# Changing a minibinder against an ECF sigma factor

The target is RNA polymerase sigma-70 factor (ECF subfamily) from Seonamhaeicola.

Target sequence: MNPREILFEIRNKNHLAFKELFQEHYFELVVYANQYLFDKGLSEDIVQDVYVCLWEKAETIEIKTSLKAYLYAMVRNQCLNKLKALKISYTDDVFILDYANKNVQTPYTLEDNNKQILYQRVLESIESLPNKMKLIVKLRFVNDYQYKEIANELNISVNTVKTQLKRAKVKLAQFVLFTTTFILTILQF

Starting binder sequence: MSRREREKRKARRALRRVDRMIERGAPPADIERALRRVRRLRRPIMTPGQREQAAVLAIILEVQQ

Folding the sequences together gives this model.
Amino acid sequence: MNPREILFEIRNKNHLAFKELFQEHYFELVVYANQYLFDKGLSEDIVQDVYVCLWEKAETIEIKTSLKAYLYAMVRNQCLNKLKALKISYTDDVFILDYANKNVQTPYTLEDNNKQILYQRVLESIESLPNKMKLIVKLRFVNDYQYKEIANELNISVNTVKTQLKRAKVKLAQFVLFTTTFILTILQF
Amino acid sequence: MSRREREKRKARRALRRVDRMIERGAPPADIERALRRVRRLRRPIMTPGQREQAAVLAIILEVQQ
């Protein structure tokens, strides 16, 4: 479905089309917001606010490029507004946000506690992986290594890295899909 | 300019590059790769908790693809 078709469906209050758009992009937008905020909870709040804004103001929104690019721009603007409200310089010193966030704590709801448990379960599932696979997964996702860097670090082939990550993805899939489905169902769309 | 300051500048440039890629309609895989580079450059200023949160999100995004 192209961007204009999706926007048309949202303008006509098609909840299914909106739910599909929300589920398709939610976590990638949260990852992007987290590069500004360094706080998963705030990042999720920003992304949810962007989707609410899209839903409520679809009739006045003009998309000149793509819906995806528009969503990213909305998220960026909301992140910058949030940093401004917290009186943090946004352009050069995003790490200052870490200090400010330690001094401003967000109250946790029961839903927030449930989400934290589910996210922690994802981390714990990594610990259940076979030792060689676990190391590769940690280098990839915790340390953000590229495949070639993992191969060099462990003195193995890039093909071995890819194979191990593919197997790890399969082993983690049931926990991650269960977690993401639950998170997405407790988020209102 | 210290090493830390140079790394901060690299991370900011990397994030601005991601923004330009998005504006130009780059493929999702390229955007994800560029965001991973931003995370790598910012790891030294992240707390252990922030690193764990980023890792969880990266795993979720990877499995969804």

All structures here are computed models of target and binder together, so every binding outcome is a prediction rather than a measurement.

## Round 1: E62D+V63L

Q: With the starting binder as the template, what does E62D+V63L do in the third helix?

A: Predicted affinity decreases sharply, and the template stays. In the template, Glu62 lies against target Phe141, and Val63 against target Ala173 and Val176. The variant cannot be placed reliably, so its contacts cannot tell us whether the shorter acid or the larger hydrophobic residue is responsible.

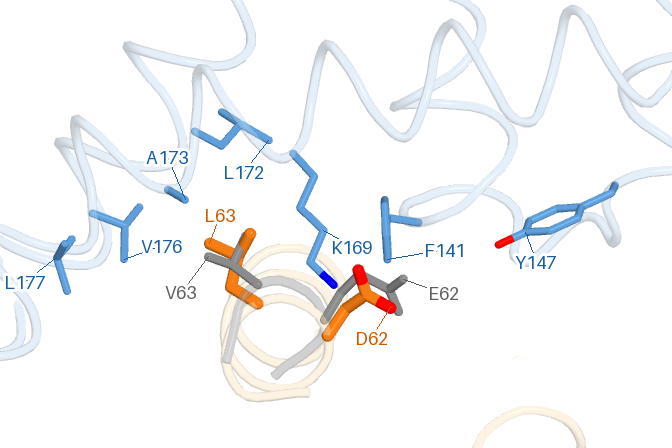
E62D+V63L near target Phe141, Ala173 and Val176, with old side chains gray, new ones orange and target residues blue. The close-ups each come from a single predicted structure, whose polar contacts are dashed; only those that persist from model to model count as bonds in the text.

## Round 2: Q53N+I60L

Q: How does Q53N+I60L, also in the third helix, fare?

A: It ranks lower and is dropped. Binder Asn53 still touches target Lys40 but lacks glutamine's hydrogen bond to that residue's backbone, plausibly because it is shorter. Binder Leu60 keeps target Phe27 while trading Tyr119 and Thr180 for Val122. Either change could account for the decline.

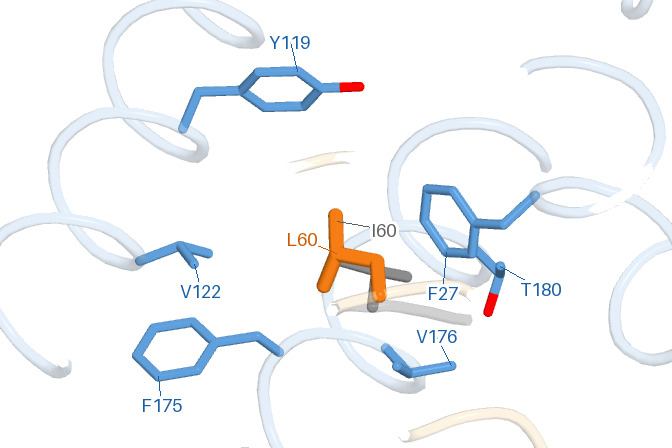
I60L among target Phe27, Tyr119, Val122 and Thr180.

## Round 3: I22V+E62Q

Q: What follows from I22V+E62Q, which trims a first-helix side chain and neutralizes a third-helix acid?

A: The result is a far poorer predicted binder, and the template stands. Binder Ile22 originally nestles among target Tyr32, Ala69 and Tyr72, while Glu62 meets target Phe141. No dependable arrangement emerges for the variant, leaving the cause unresolved.

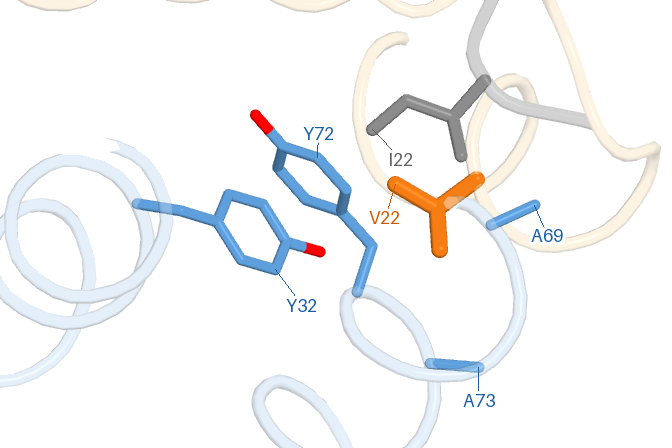
I22V beside target Tyr32, Ala69 and Tyr72.

## Round 4: I59L+I60M

Q: What happens when I59L+I60M replaces adjacent isoleucines in the third helix?

A: Predicted affinity increases, and this becomes the template. Binder Leu59 retains target Ile126 and Phe141 and adds Leu172. Binder Met60 keeps target Phe27 and exchanges Tyr119 and Thr180 for Phe175 and Val176. Nearby, binder Glu52 and the backbone of binder Gln53 gain hydrogen bonds to target Tyr119. Flexible, unbranched methionine may fit this hydrophobic surface well, though neither change is tested alone.

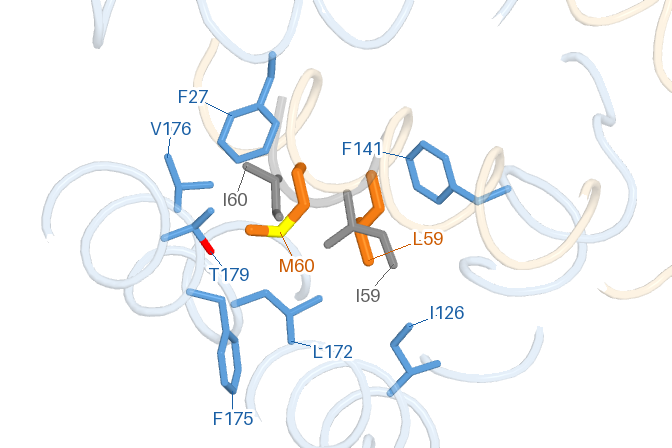
I59L+I60M with target Phe27, Ile126, Phe141, Leu172, Phe175 and Val176.

## Round 5: R16N+P28D

Q: Where does R16N+P28D, in the first and second helices, rank?

A: It ranks about level with the template, which is retained. Binder position 16 only grazes target Tyr90, whether arginine or asparagine. Binder Pro28 brushes target Lys68, and its replacement forms a salt bridge there but also sits near the negative charge of target Glu28. Attraction and repulsion may roughly cancel.

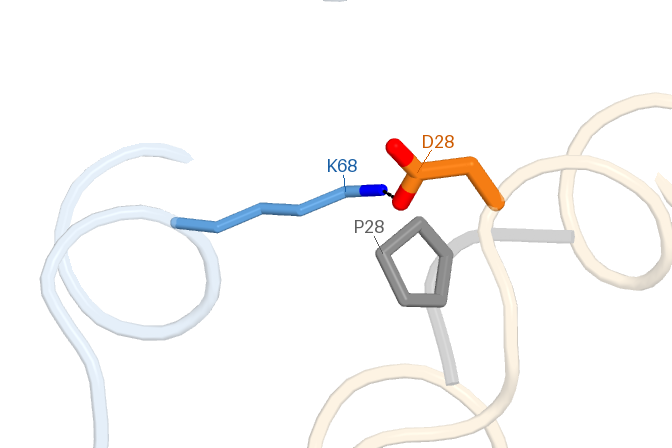
P28D next to target Lys68.

## Round 6: A54K+L57V

Q: How does the third helix respond to A54K+L57V?

A: The pair is predicted to impair binding severely and is discarded. In the template, Ala54 skims target Asn34, and Leu57 rests against target Val30, Asn34 and Lys40. Lysine needs more room than alanine, and valine has less reach than leucine. Either could spoil the fit, but the variant's placement is too uncertain to tell.

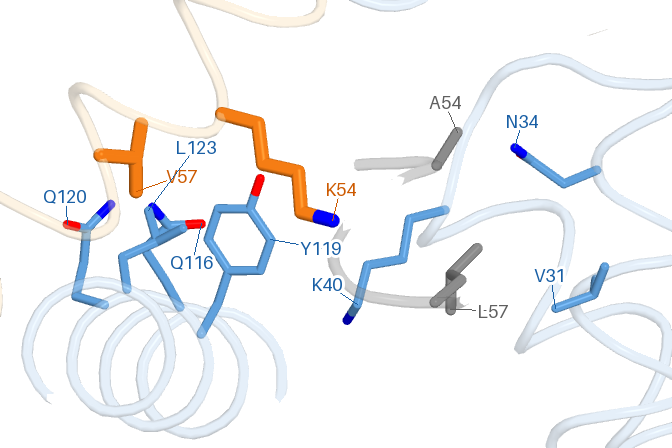
A54K+L57V, overlaid on the earlier design's pose, near target Val31, Asn34, Lys40 and Tyr119.

## Round 7: M46F+Q64Y

Q: What comes of M46F+Q64Y, which puts aromatic rings in a loop and near the third helix's end?

A: It ranks far lower, so the template is unchanged. Binder Met46 touches target Phe38, while binder Gln64 contacts target Val176 and hydrogen-bonds to the backbone of target Gln23 and Glu24. Tyrosine might struggle to reproduce those amide bonds, although there is no trustworthy model of the new contacts.

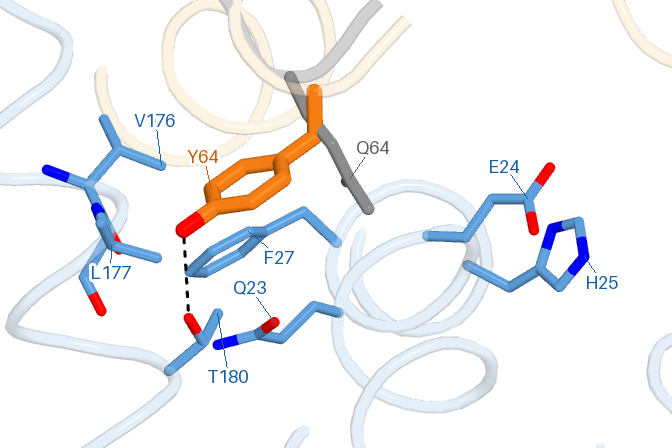
Q64Y near target Gln23, Glu24 and Val176.

## Round 8: I22V+R42K

Q: What is the effect of I22V+R42K, in the first and second helices?

A: Predicted affinity decreases steeply, and neither change is kept. Binder Val22 holds on to target Tyr72 but loses isoleucine's contacts with target Tyr32 and Ala69. Binder Lys42 preserves arginine's hydrogen bond to the target Gln35 backbone and its contact with target Phe38, adding a salt bridge to target Asp93. The thinner packing at position 22 seems the likelier cause, though binder Glu62 also loses a hydrogen bond to target Tyr147.

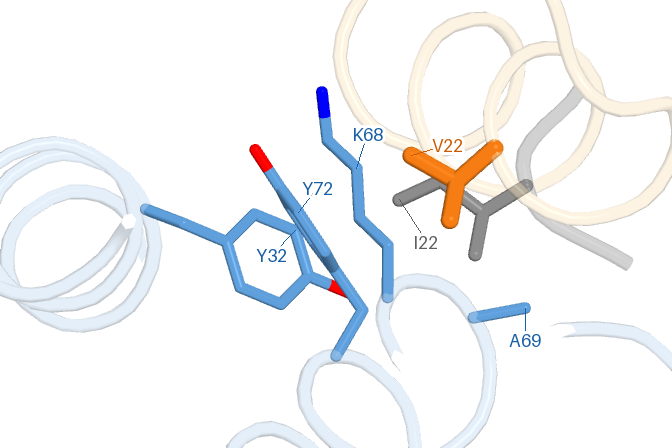
I22V with target Tyr32, Lys68, Ala69 and Tyr72.

## Round 9: R12W+M60Y

Q: How does R12W+M60Y, in the first and third helices, compare with the template?

A: It is a poorer predicted binder and is set aside. Binder Arg12 hydrogen-bonds to the target Thr91 backbone and pairs with the charge of target Asp93. Tryptophan gives up these bonds and simply leans on target Tyr36, Asp92 and Asp93. Binder Tyr60 keeps target Phe27 and Val176, swapping Phe175 for Val122 and Thr179. Binder Gln50 and Glu52 also lose hydrogen bonds, so the new packing may not repay the polar losses.

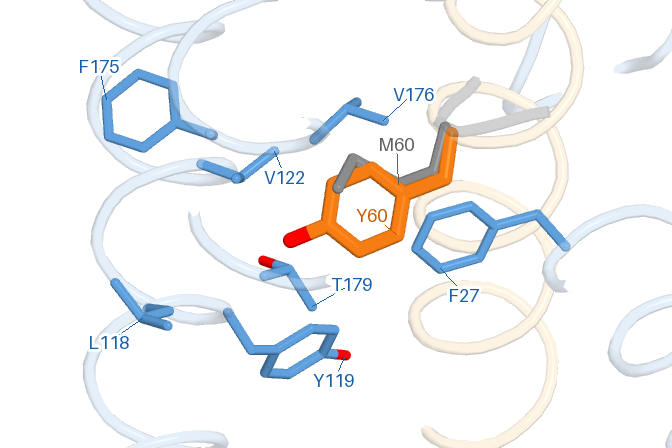
M60Y among target Phe27, Val122, Phe175, Val176 and Thr179.

## Round 10: L59I+V63L

Q: What does L59I+V63L do along the third helix?

A: It is predicted to improve binding and becomes the template. Back as isoleucine, binder position 59 keeps target Ile126 and Phe141 and trades Leu172 for Val142. Binder Leu63 retains target Lys169, Leu172 and Val176, and reaches Phe141 in place of Ala173. Elsewhere, binder Arg36 gains a salt bridge to target Asp144, while binder Glu52 lets go of target Tyr119 and Leu123.

The pair may fill the space around target Phe141 better. Since V63L is tolerated here, suspicion for round 1 shifts toward E62D, although the templates differ.

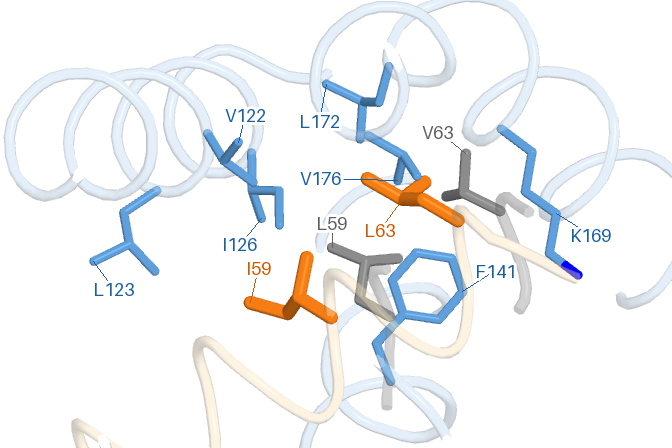
L59I+V63L with target Ile126, Phe141, Lys169, Leu172 and Val176.

## Round 11: P28R+E52Q

Q: What happens when P28R+E52Q adds a positive charge to the second helix and removes a negative one from the third?

A: The pair is expected to hurt greatly and is not carried forward. Where binder Pro28 only brushes target Lys68, arginine forms a salt bridge with target Glu28 and a hydrogen bond to the target Glu24 backbone. Binder position 52 has no stable partner before or after. These local contacts do not explain the drop. Distant losses may matter, including binder Arg12's salt bridge to target Asp93 and binder Leu35's contact with target Tyr72.

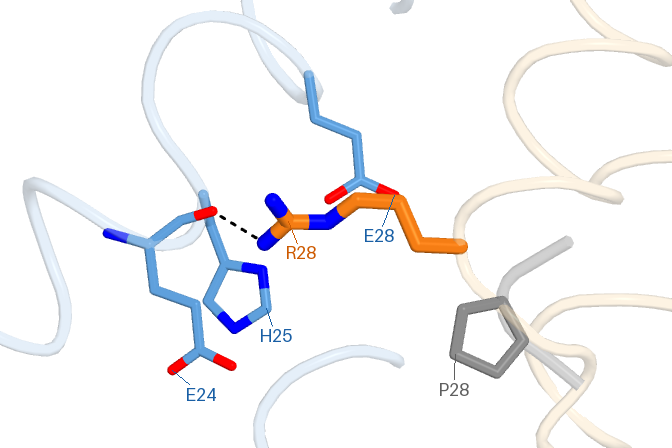
P28R, with the old binder overlaid on the new pose, near target Glu24, His25 and Glu28.

## Round 12: R12K+R36Q

Q: How does R12K+R36Q, replacing arginines in the first and second helices, turn out?

A: It ranks lower, and the template remains. Binder Lys12 still touches target Thr91 but loses the backbone hydrogen bond there and the salt bridge to target Asp93. Positive charge alone apparently cannot replace arginine's longer, forked side chain. Binder Gln36 avoids arginine's like-charge encounter with target Arg140 but forfeits the salt bridge to target Asp144, so both changes may contribute.

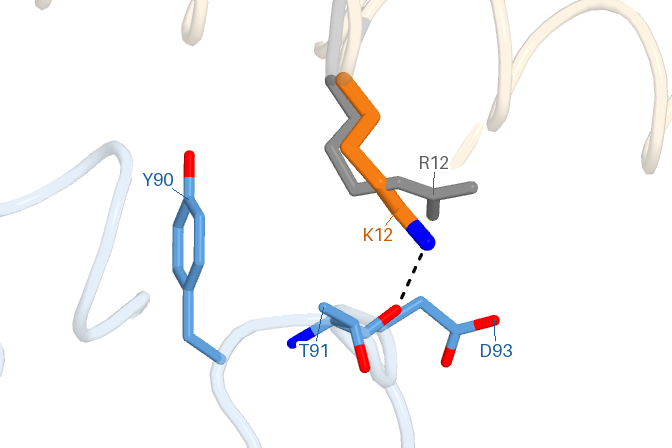
R12K beside target Tyr90, Thr91 and Asp93.

## Round 13: E52Q+Q53N

Q: What results from E52Q+Q53N, early in the third helix?

A: This is a much poorer predicted binder, and it is dropped. Binder Gln52 picks up target Leu123, where glutamate has no lasting contact. As in round 2, binder Asn53 touches target Lys40 without glutamine's hydrogen bond to its backbone. The repeat suggests that glutamine's reach matters, but E52Q also features in round 11's decline, and binder Arg12 again loses its salt bridge.

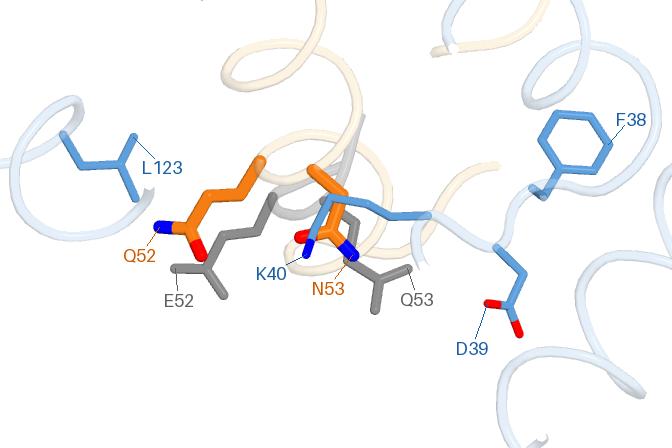
E52Q+Q53N near target Phe38, Lys40 and Leu123.

## Round 14: R12K+R43H

Q: Where does R12K+R43H, in the first and second helices, leave predicted affinity?

A: It decreases greatly, so the template holds. Binder Lys12 again touches target Thr91 without arginine's polar bonds. Binder His43 keeps a hydrogen bond to the target Val142 backbone but loses the one to target Asn143 and the salt bridge to target Asp144. Being shorter and mostly neutral, histidine probably cannot span this site as arginine does.

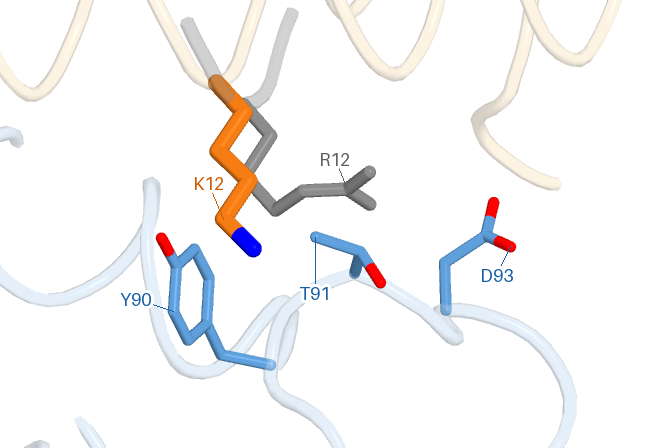
R12K with target Tyr90, Thr91 and Asp93.

## Round 15: R12Y+R40L

Q: How does R12Y+R40L, in the same two helices, fare?

A: It is predicted to impair binding heavily and is not adopted. Binder Tyr12 lies against target Asp93, lacking arginine's salt bridge there and its hydrogen bond to target Thr91. Binder Leu40 still touches target Asp144 but cannot keep the salt bridge to target Glu149. Uncharged side chains seem ill suited to these acidic patches, though their separate effects are unknown.

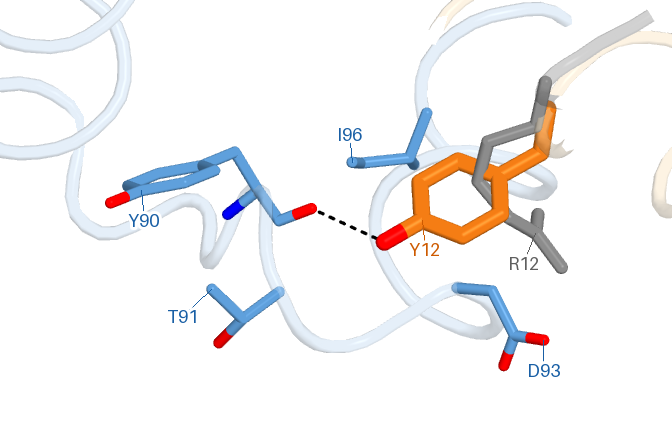
R12Y near target Thr91, Asp93 and Ile96.

## The resulting design and what the target favors

The best design is the template from round 10, a far better predicted binder than the start. It carries I60M+V63L, since I59L is reversed along the way.

Final binder sequence: MSRREREKRKARRALRRVDRMIERGAPPADIERALRRVRRLRRPIMTPGQREQAAVLAIMLELQQ

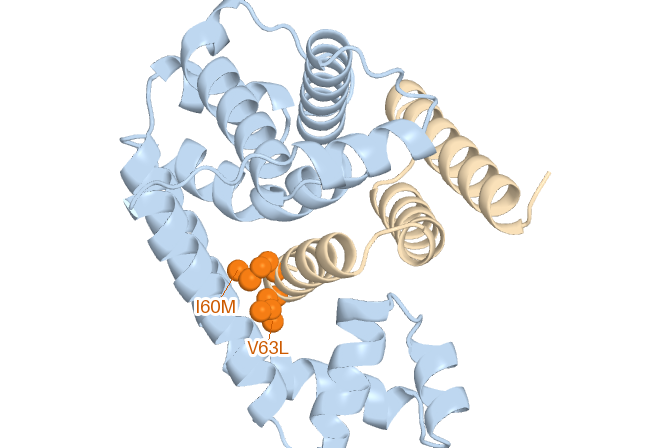
The whole final complex, with the target pale blue, the binder pale orange and the I60M+V63L side chains as orange spheres.

Because changes come in pairs, preferences at single positions are inferences. The predictions favor a hydrophobic face on the binder's third helix: Ile59 and Leu63 around target Phe141, flexible Met60 among target Phe27, Phe175 and Val176, and Leu57 against target Val30. In the first helix, they favor the full bulk of Ile22 against target Tyr32, Ala69 and Tyr72.

Around these patches, they favor long polar side chains. Binder Arg12 pairs with target Asp93, binder Arg36 and Arg43 with target Asp144, and binder Arg40 with target Glu149. Binder Gln53 and Gln64 hydrogen-bond to the target backbone, and binder Glu62 forms salt bridges with target Arg140 and Lys169.

The predictions argue against shortening these side chains, neutralizing the charged ones or substituting aromatic rings at binder positions 12, 60 and 64. A new salt bridge at the edge, as at binder position 28, brings no predicted gain in either pairing tried.